An asparagine, set among glutamates in a short loop beside a leucine-rich helical surface, marked the site on the target, a HEAT repeat domain-containing protein from Lachnoclostridium.

Target sequence: MKVQRKEGLSMFGIGGSTEEKMQHLVRKKQWEKLRGKYLYSDANTRICLAKACGDSKSDESVNLLLAILEGNEEEVQIAALSALGKVGTDHVTSTLHLLLEKVPSENSKLRDAVLNSLNQIRNR

Starting nanobody (VHH): QVQLVESGGGLVQVGGSLRLSCVVSGSNFALSSVGWYRQAPGKRREMVADITMLDRIKYAGSVKGRFTISRDNAKKTSYLQMNNVKPEDTGVYYCRLPRSRDYWGQGTQVTVSS

Folding the sequences together gives this model.
């Protein structure tokens, strides 16, 4: 097992082998395996999935991130929004603008994540 | 903990109208899809209507044109407006938050009488 500094989810026992497998599947563009194995997993695993998708600029990565975003845990949603900022395209920009209209103004954490993702896409 | 509470069910005459509500707590509702399903006695639970976080809507063919799904993100609520109801609309209606982990309400009974 390689020695790596843990980042959040790795600290919870889903460490190197799961992250390495996700990264491997992303590099091999095995999107249906990623979706089948991890999309309905626990929140920590889905955060790792979102980070892994953020390493690949492709329509499939964006689609999987949008699926992760439609979940119901805020910390997972924020991770997906961060990854969309890295890999998103014009279609994602339209989606994020619509989300700004739909997220209540009192949820500033989520609104800021959407705005940051939009800014990141715009400044690429 | 995510909880979904349906309300608004009851007895309605054929051709009448009824509005169901689903209040969601413990979730960031705005970014979730919401679905309505129903189950008649002796039948499988079936999709009735679905609305995504982007307000994209799908209906079962049997209810298209008669039912309307909507959402109010500020109130964390989805509505199912049932118009021109038919006897086959009788059943227990459930709301659902799909993806991640499926969350279901306990259901609300709708009974269509002649």
């Amino acid at each position: 097992m390689k020695v790596q500094r843990k980042e959040g989810l790795s600290m919870f026992g889903i460490g190197g082998s799961t992250e390495e497998k996700m990264q491997h599947l992303v590099r091999k563009k095995q999107w249906e395996k990623l979706r089948g194995k991890y999309l309905y997993s626990d929140a920590n695993t889905r955060i790792c999935l979102a980070k892994a998708c953020g390493d690949s600029k492709s329509d499939e990565s964006v689609n999987l991130l949008l699926a992760i975003l439609e979940g119901n845990e805020e910390e997972v949603q924020i991770a997906a929004l961060s990854a969309l900022g890295k890999v998103g395209t014009d279609h994602v920009t339209s989606t994020l603008h619509l989300l700004l209209e739909k997220v209540p103004s009192e949820n500033s954490k989520l609104r800021d994540a959407v705005l940051n993702s939009l800014n990141q896409i715009r400044n690429r | 903990q995510v909880q979904l509470v349906e309300s608004g069910g009851g007895l309605v005459q054929v051709g009448g109208s009824l509005r169901l509500s689903c209040v969601v707590s413990g979730s960031n509702f705005a970014l979730s899809s919401v679905g309505w399903y129903r189950q008649a006695p002796g039948k499988r639970r079936e999709m009735v209507a679905d609305i995504t976080m982007l307000d994209r809507i799908k209906y079962a063919g049997s209810v298209k044109g008669r039912f309307t799904i909507s959402r109010d993100n500020a109130k964390k609520t989805s509505y199912l407006q049932m118009n021109n109801v038919k006897p086959e609309d009788t059943g227990v209606y459930y709301c659902r938050l799909p993806r991640s982990r499926d969350y279901w309400g306990q259901g609300t009974q709708v009974t269509v009488s002649s």

All structures and mutation effects came from computed assessments of the interface, not from experiments. Numbering ran sequentially along each chain, and every mutation was in the binder.

The first step, p.Leu54His, replaced a CDR2 leucine that lay against target Thr95, Leu98 and Leu99. Compared with the starting design, it was expected to hurt. The variant could not be placed reliably, but a polar ring presumably suited this largely nonpolar patch poorly.

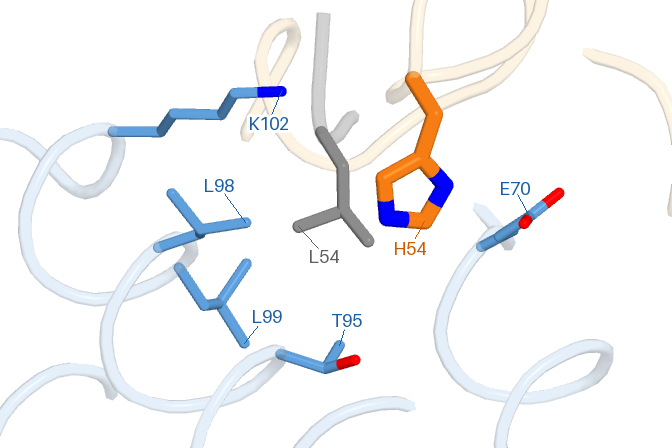
The p.Leu54His site near target Thr95, Leu98 and Leu99, with the old side chain gray, the new one orange and target residues blue. The close-ups each come from a single predicted structure, whose polar contacts are dashed; the description keeps to bonds found in a majority of the models.

In CDR3, p.Arg99Ala removed an arginine that rested on target Glu70 and formed a salt bridge with it. This was expected to make little difference, and the starting design remained the current lead. No dependable model emerged, although the result suggested that the salt bridge was dispensable at this stage.

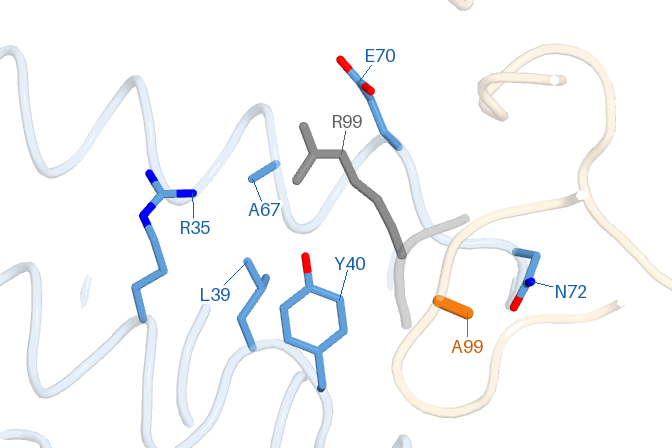
The p.Arg99Ala variant laid onto the earlier pose, near target Tyr40, Ala67 and Glu70.

Next, p.Leu31Phe enlarged a CDR1 residue nestled among target Leu69, Gln77, Leu99 and Leu110. The mutation was expected to help and was carried forward. Phenylalanine kept those partners and also reached target Val103 and Val114, probably because its ring filled the hydrophobic pocket more completely.

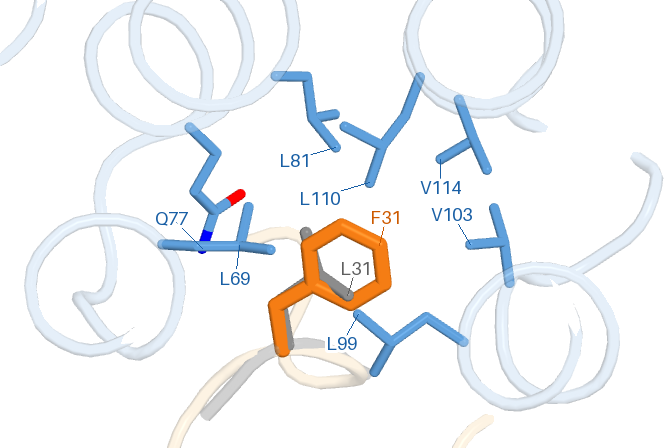
The p.Leu31Phe site among target Leu69, Gln77, Leu99, Val103, Leu110 and Val114.

On that background, p.Arg56Ser changed a CDR2 residue with no stable target contact. It was expected to help greatly and joined Phe31 in the current lead. Serine made no stable contact either, but binder Asn28 gained a hydrogen bond to target Glu74, and binder framework Asn73 settled against target Pro104. The benefit appeared indirect, and the contacts did not establish its cause.

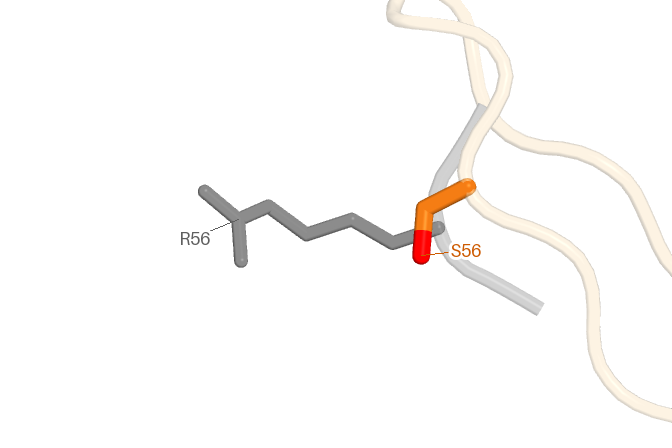
The p.Arg56Ser site, with no target residue close enough to draw.

The mutation p.Leu97Gly removed a CDR3 side chain that leaned on target Asn72. It was expected to hurt severely. Glycine lost that contact, binder Pro98 lost its backbone hydrogen bond to Asn72, and binder Asn73 released target Lys102 and Pro104. Although binder Val2 and Ser27 now met Asn72, the more flexible CDR3 may have held the interface less well.

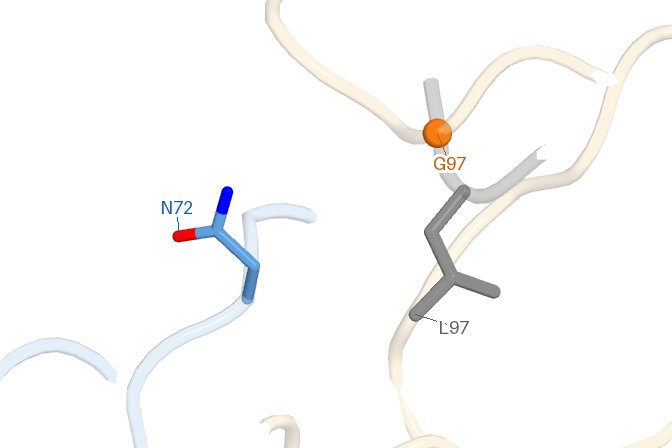
The p.Leu97Gly site beside target Asn72.

In CDR1, p.Ser32Glu replaced a serine hydrogen-bonded to target Asn72. Relative to the current lead, this was expected to hurt considerably. Glutamate pressed against target Gly71 and Asn72 without that bond, while binder Phe31 lost contact with target Val114. A long, negative side chain probably fitted poorly against this acidic loop.

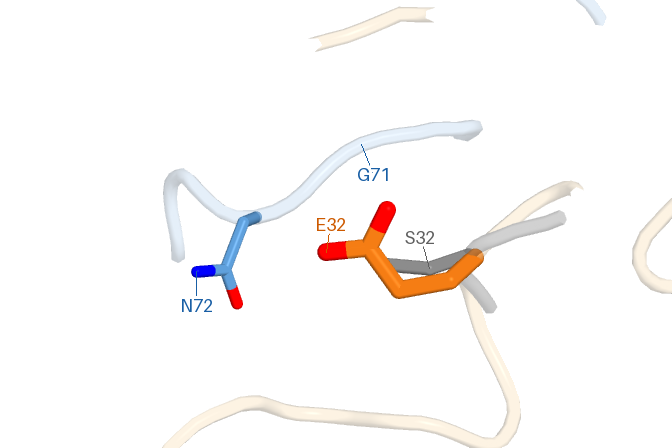
The p.Ser32Glu site with target Gly71 and Asn72.

With p.Ala30Gly, CDR1 gave up the methyl group that touched target Val103. The change was expected to hurt greatly. Glycine only grazed target Lys102, and the binder lost hydrogen bonds to target Asn72, Glu74 and Lys102. Alanine likely both covered the valine and steadied CDR1.

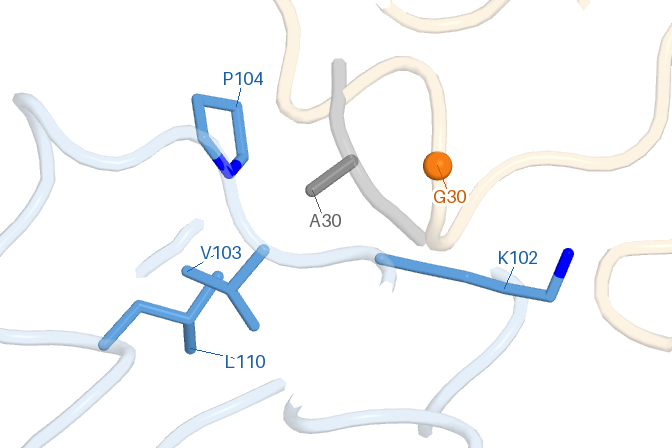
The p.Ala30Gly site near target Lys102, Val103, Pro104 and Leu110.

At the end of CDR3, p.Tyr103Asn exchanged a tyrosine that lay on target Asn72 and hydrogen-bonded to target Glu73. It was expected to hurt substantially. Asparagine made no lasting contact, and binder Ser32 and Pro98 lost their bonds to Asn72, although binder Ser100 gained one. The shorter side chain apparently lacked the ring's reach and packing surface.

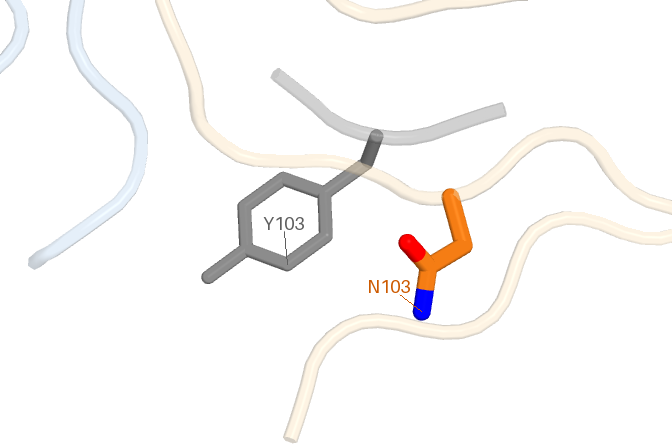
The p.Tyr103Asn site, with the old binder laid onto the new pose and no target residue close enough to draw.

The following step, p.Ser100Lys, lengthened a CDR3 residue that sat against target Arg46. This was expected to hurt markedly. Lysine met target Tyr40 and Ser41 instead, and binder Arg99 came close to Arg46. The added bulk may have rearranged the loop and brought like charges together.

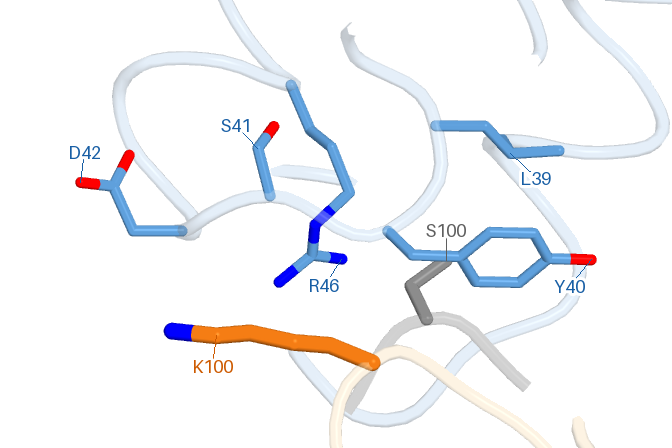
The p.Ser100Lys site near target Tyr40, Ser41 and Arg46.

A charge reversal, p.Arg99Glu, altered the arginine salt-bridged to target Glu70. It was expected to hurt severely. Glutamate lay against target Gly71 and Asn72, and the backbone bond from binder Pro98 to Asn72 disappeared. Because alanine had been tolerated earlier, repulsion from the acidic loop was a likelier cause than loss of the salt bridge alone.

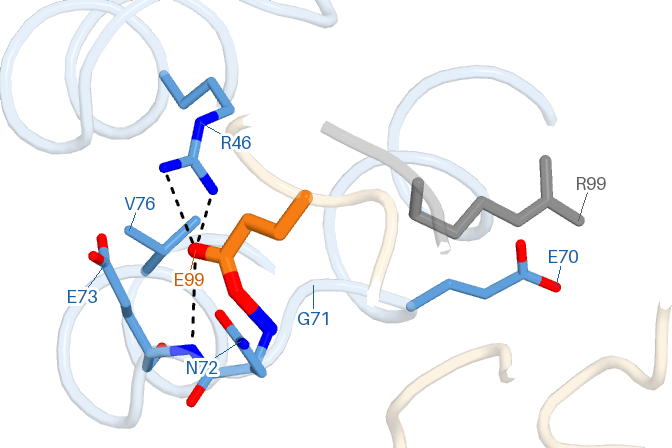
The p.Arg99Glu site with target Glu70, Gly71, Asn72 and Glu73.

Back in CDR2, p.Leu54Ala trimmed the leucine that, in the current lead, contacted target Leu99. The truncation was expected to hurt greatly. Its binding geometry remained uncertain, but together with the histidine result it pointed to a need for a sizeable aliphatic side chain.

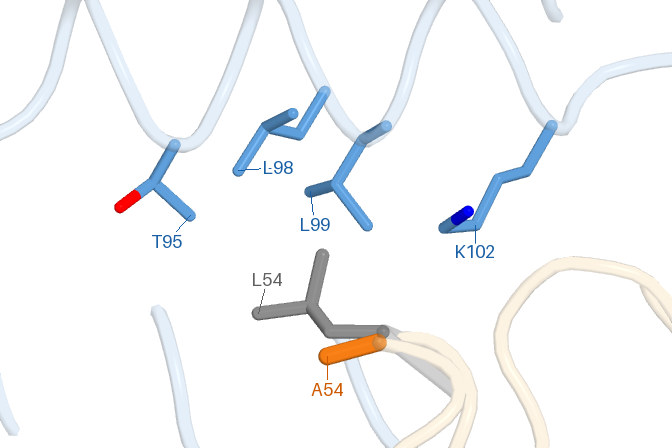
The p.Leu54Ala variant laid onto the earlier pose, near target Thr95, Leu98 and Leu99.

The mutation p.Leu97Gln put an amide in place of the leucine resting on target Asn72. It was expected to hurt, though less than glycine had. Glutamine hydrogen-bonded to Asn72, but binder Ser32 and Pro98 lost their own bonds to it. Leucine's nonpolar bulk seemed to support the surrounding network better than either replacement did.

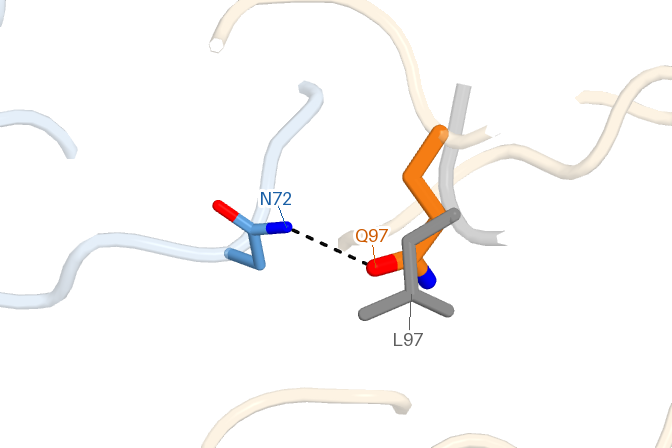
The p.Leu97Gln site beside target Asn72.

Further along CDR3, p.Arg101Pro replaced an arginine whose backbone hydrogen-bonded to target Asn72. It was expected to help greatly and entered the current lead alongside Phe31 and Ser56. Proline only brushed target Asn72 and Glu73. However, binder Arg99 gained contact with target Tyr40 and a bond to the Glu70 backbone, and binder Phe31 formed a backbone bond with target Gly71, while contacts with target Val114 and Arg46 lapsed. Proline may have constrained CDR3 in a shape that positioned other residues better.

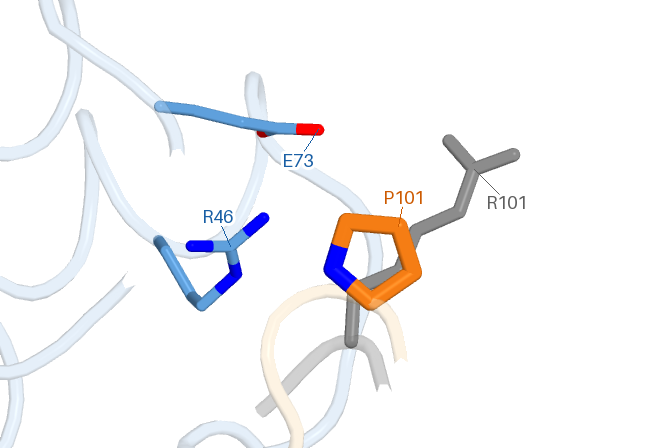
The p.Arg101Pro site with target Arg46 and Glu73.

In the same loop, p.Pro98His changed a residue now in only glancing contact with target Asn72. Against the updated lead, it was expected to hurt considerably. Histidine made a backbone hydrogen bond to Asn72, and binder Ser100 returned to target Arg46. These gains did not explain the outcome, which perhaps reflected the loss of proline's rigidity.

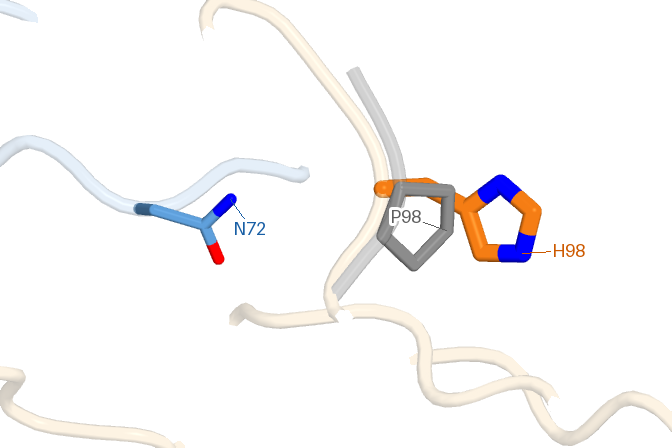
The p.Pro98His site beside target Asn72.

The reversion p.Phe31Leu removed the ring lodged among target Leu69, Gln77, Leu99, Val103 and Leu110, at a residue also backbone-bonded to target Gly71. It was expected to hurt severely. Leucine lost Val103 and the Gly71 bond, and binder Ser27, Ser32 and Met53 lost hydrogen bonds to the target loop. A well-filled pocket probably helped align these polar contacts.

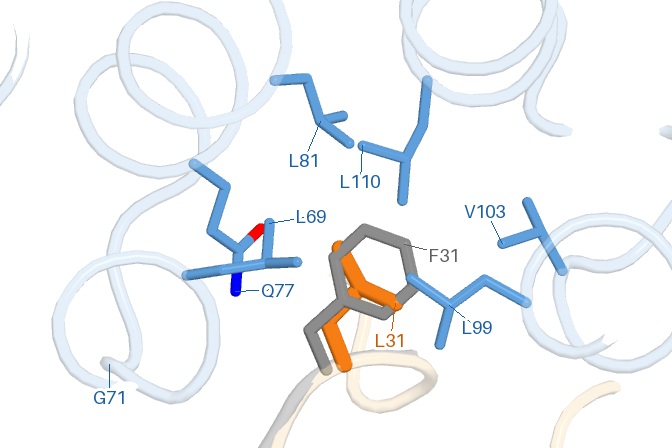
The p.Phe31Leu site among target Leu69, Gly71, Gln77, Leu99, Val103 and Leu110.

Nearby, p.Ser33Asp replaced the CDR1 serine that hydrogen-bonded to target Glu70. This was expected to hurt greatly. Aspartate placed a negative charge beside Glu70, and bonds to the backbone of target Gly71 and Asn72 were lost. Exchanging a hydrogen-bond donor for a repelling carboxylate was the likely cause.

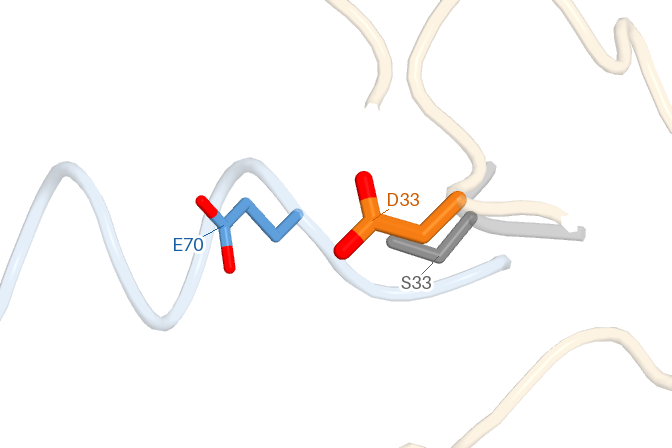
The p.Ser33Asp site beside target Glu70.

Another CDR1 step, p.Ser27Lys, altered a serine bonded to the backbone of target Asn72. It was expected to hurt substantially. Lysine found no steady partner, and binder Asn28 lost its bond to target Glu74. Even near an acidic loop, a short, well-placed hydroxyl appeared more useful than a positive charge.

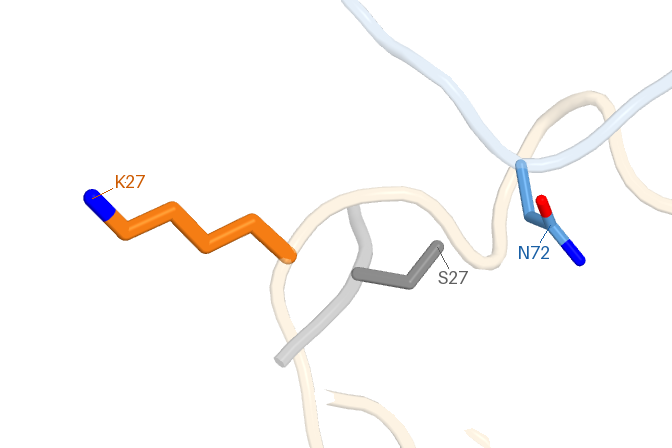
The p.Ser27Lys site beside target Asn72.

The mutation p.Arg99Gln neutralized the arginine that by now lay on target Tyr40 and bonded to the backbone of target Ala67 and Glu70. The substitution was expected to hurt. Glutamine simply rested on Glu70, and CDR1 lost bonds to target Gly71 and Asn72. Arginine's reach and hydrogen-bond donors probably mattered more with Pro101 present than when alanine was tried.

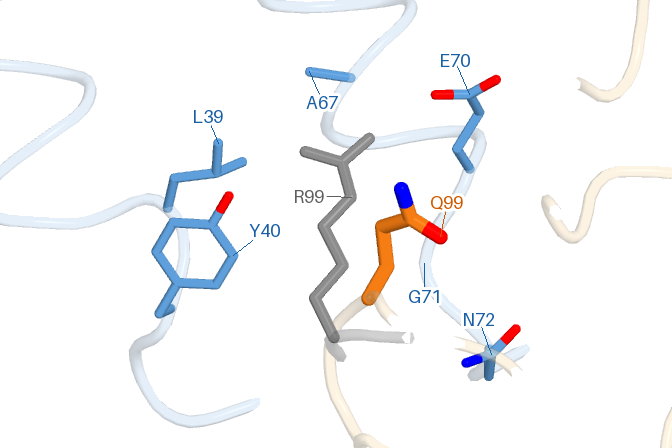
The p.Arg99Gln site near target Tyr40, Ala67, Glu70, Gly71 and Asn72.

In CDR2, p.Asp55Pro replaced the aspartate that formed a salt bridge with target Lys102. It was expected to hurt markedly. Proline made no persistent contact, binder Ala30 left target Val103, and binder Phe31 lost its bond to target Gly71. Both the missing charge pair and a distorted backbone may have contributed.

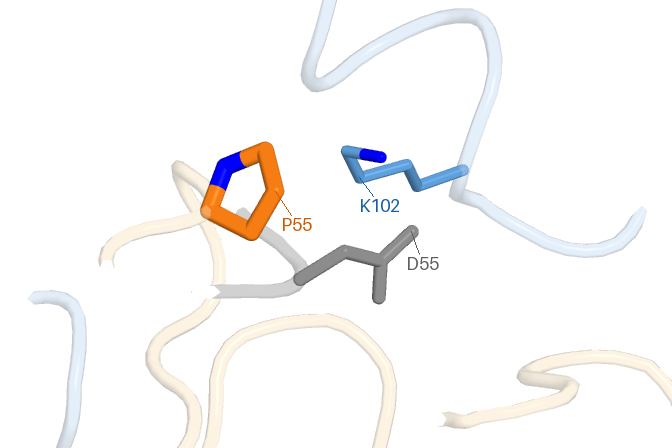
The p.Asp55Pro site beside target Lys102.

The best design overall was p.Leu31Phe/p.Arg56Ser/p.Arg101Pro. Together, these mutations were expected to help greatly relative to the start, and the interface was predicted with confidence.

Final sequence: QVQLVESGGGLVQVGGSLRLSCVVSGSNFAFSSVGWYRQAPGKRREMVADITMLDSIKYAGSVKGRFTISRDNAKKTSYLQMNNVKPEDTGVYYCRLPRSPDYWGQGTQVTVSS

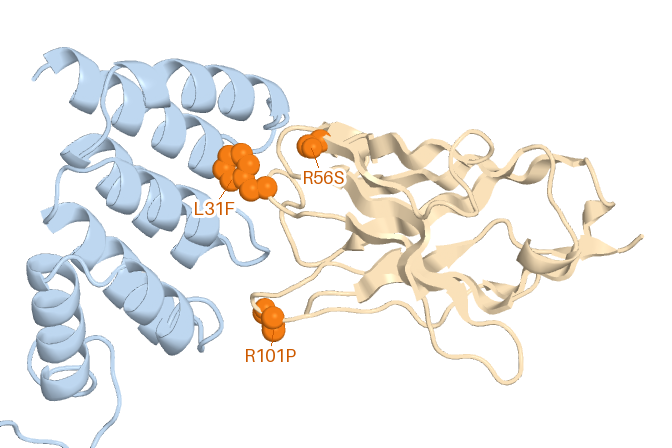
The final complex, with the target pale blue, the binder pale orange and the side chains of p.Leu31Phe/p.Arg56Ser/p.Arg101Pro as orange spheres.

Against this target, the predictions favored a hydrophobic core bordered by closely fitted polar contacts. The core called for an aromatic ring at binder position 31, in the pocket around target Leu69, Leu99 and Leu110, with alanine at binder position 30 and leucine at 54. Binder Met53 shared this surface but was never varied. The target loop from Glu70 to Glu74 was best served by small hydroxyl side chains at binder positions 27, 32 and 33, with binder Leu97 and Tyr103 against target Asn72. At the edges, the predictions favored binder Asp55 opposite target Lys102 and, once Pro101 was present, binder Arg99 reaching the target backbone. Binder Ser56, Pro98 and Pro101 were preferred despite little or no direct contact, possibly through effects on loop shape. The binder changes to avoid were acidic residues at 32, 33 or 99, lysine at 27 or 100, proline at 55, and smaller or more polar replacements for the side chains that packed at 30, 31, 54, 97 and 103.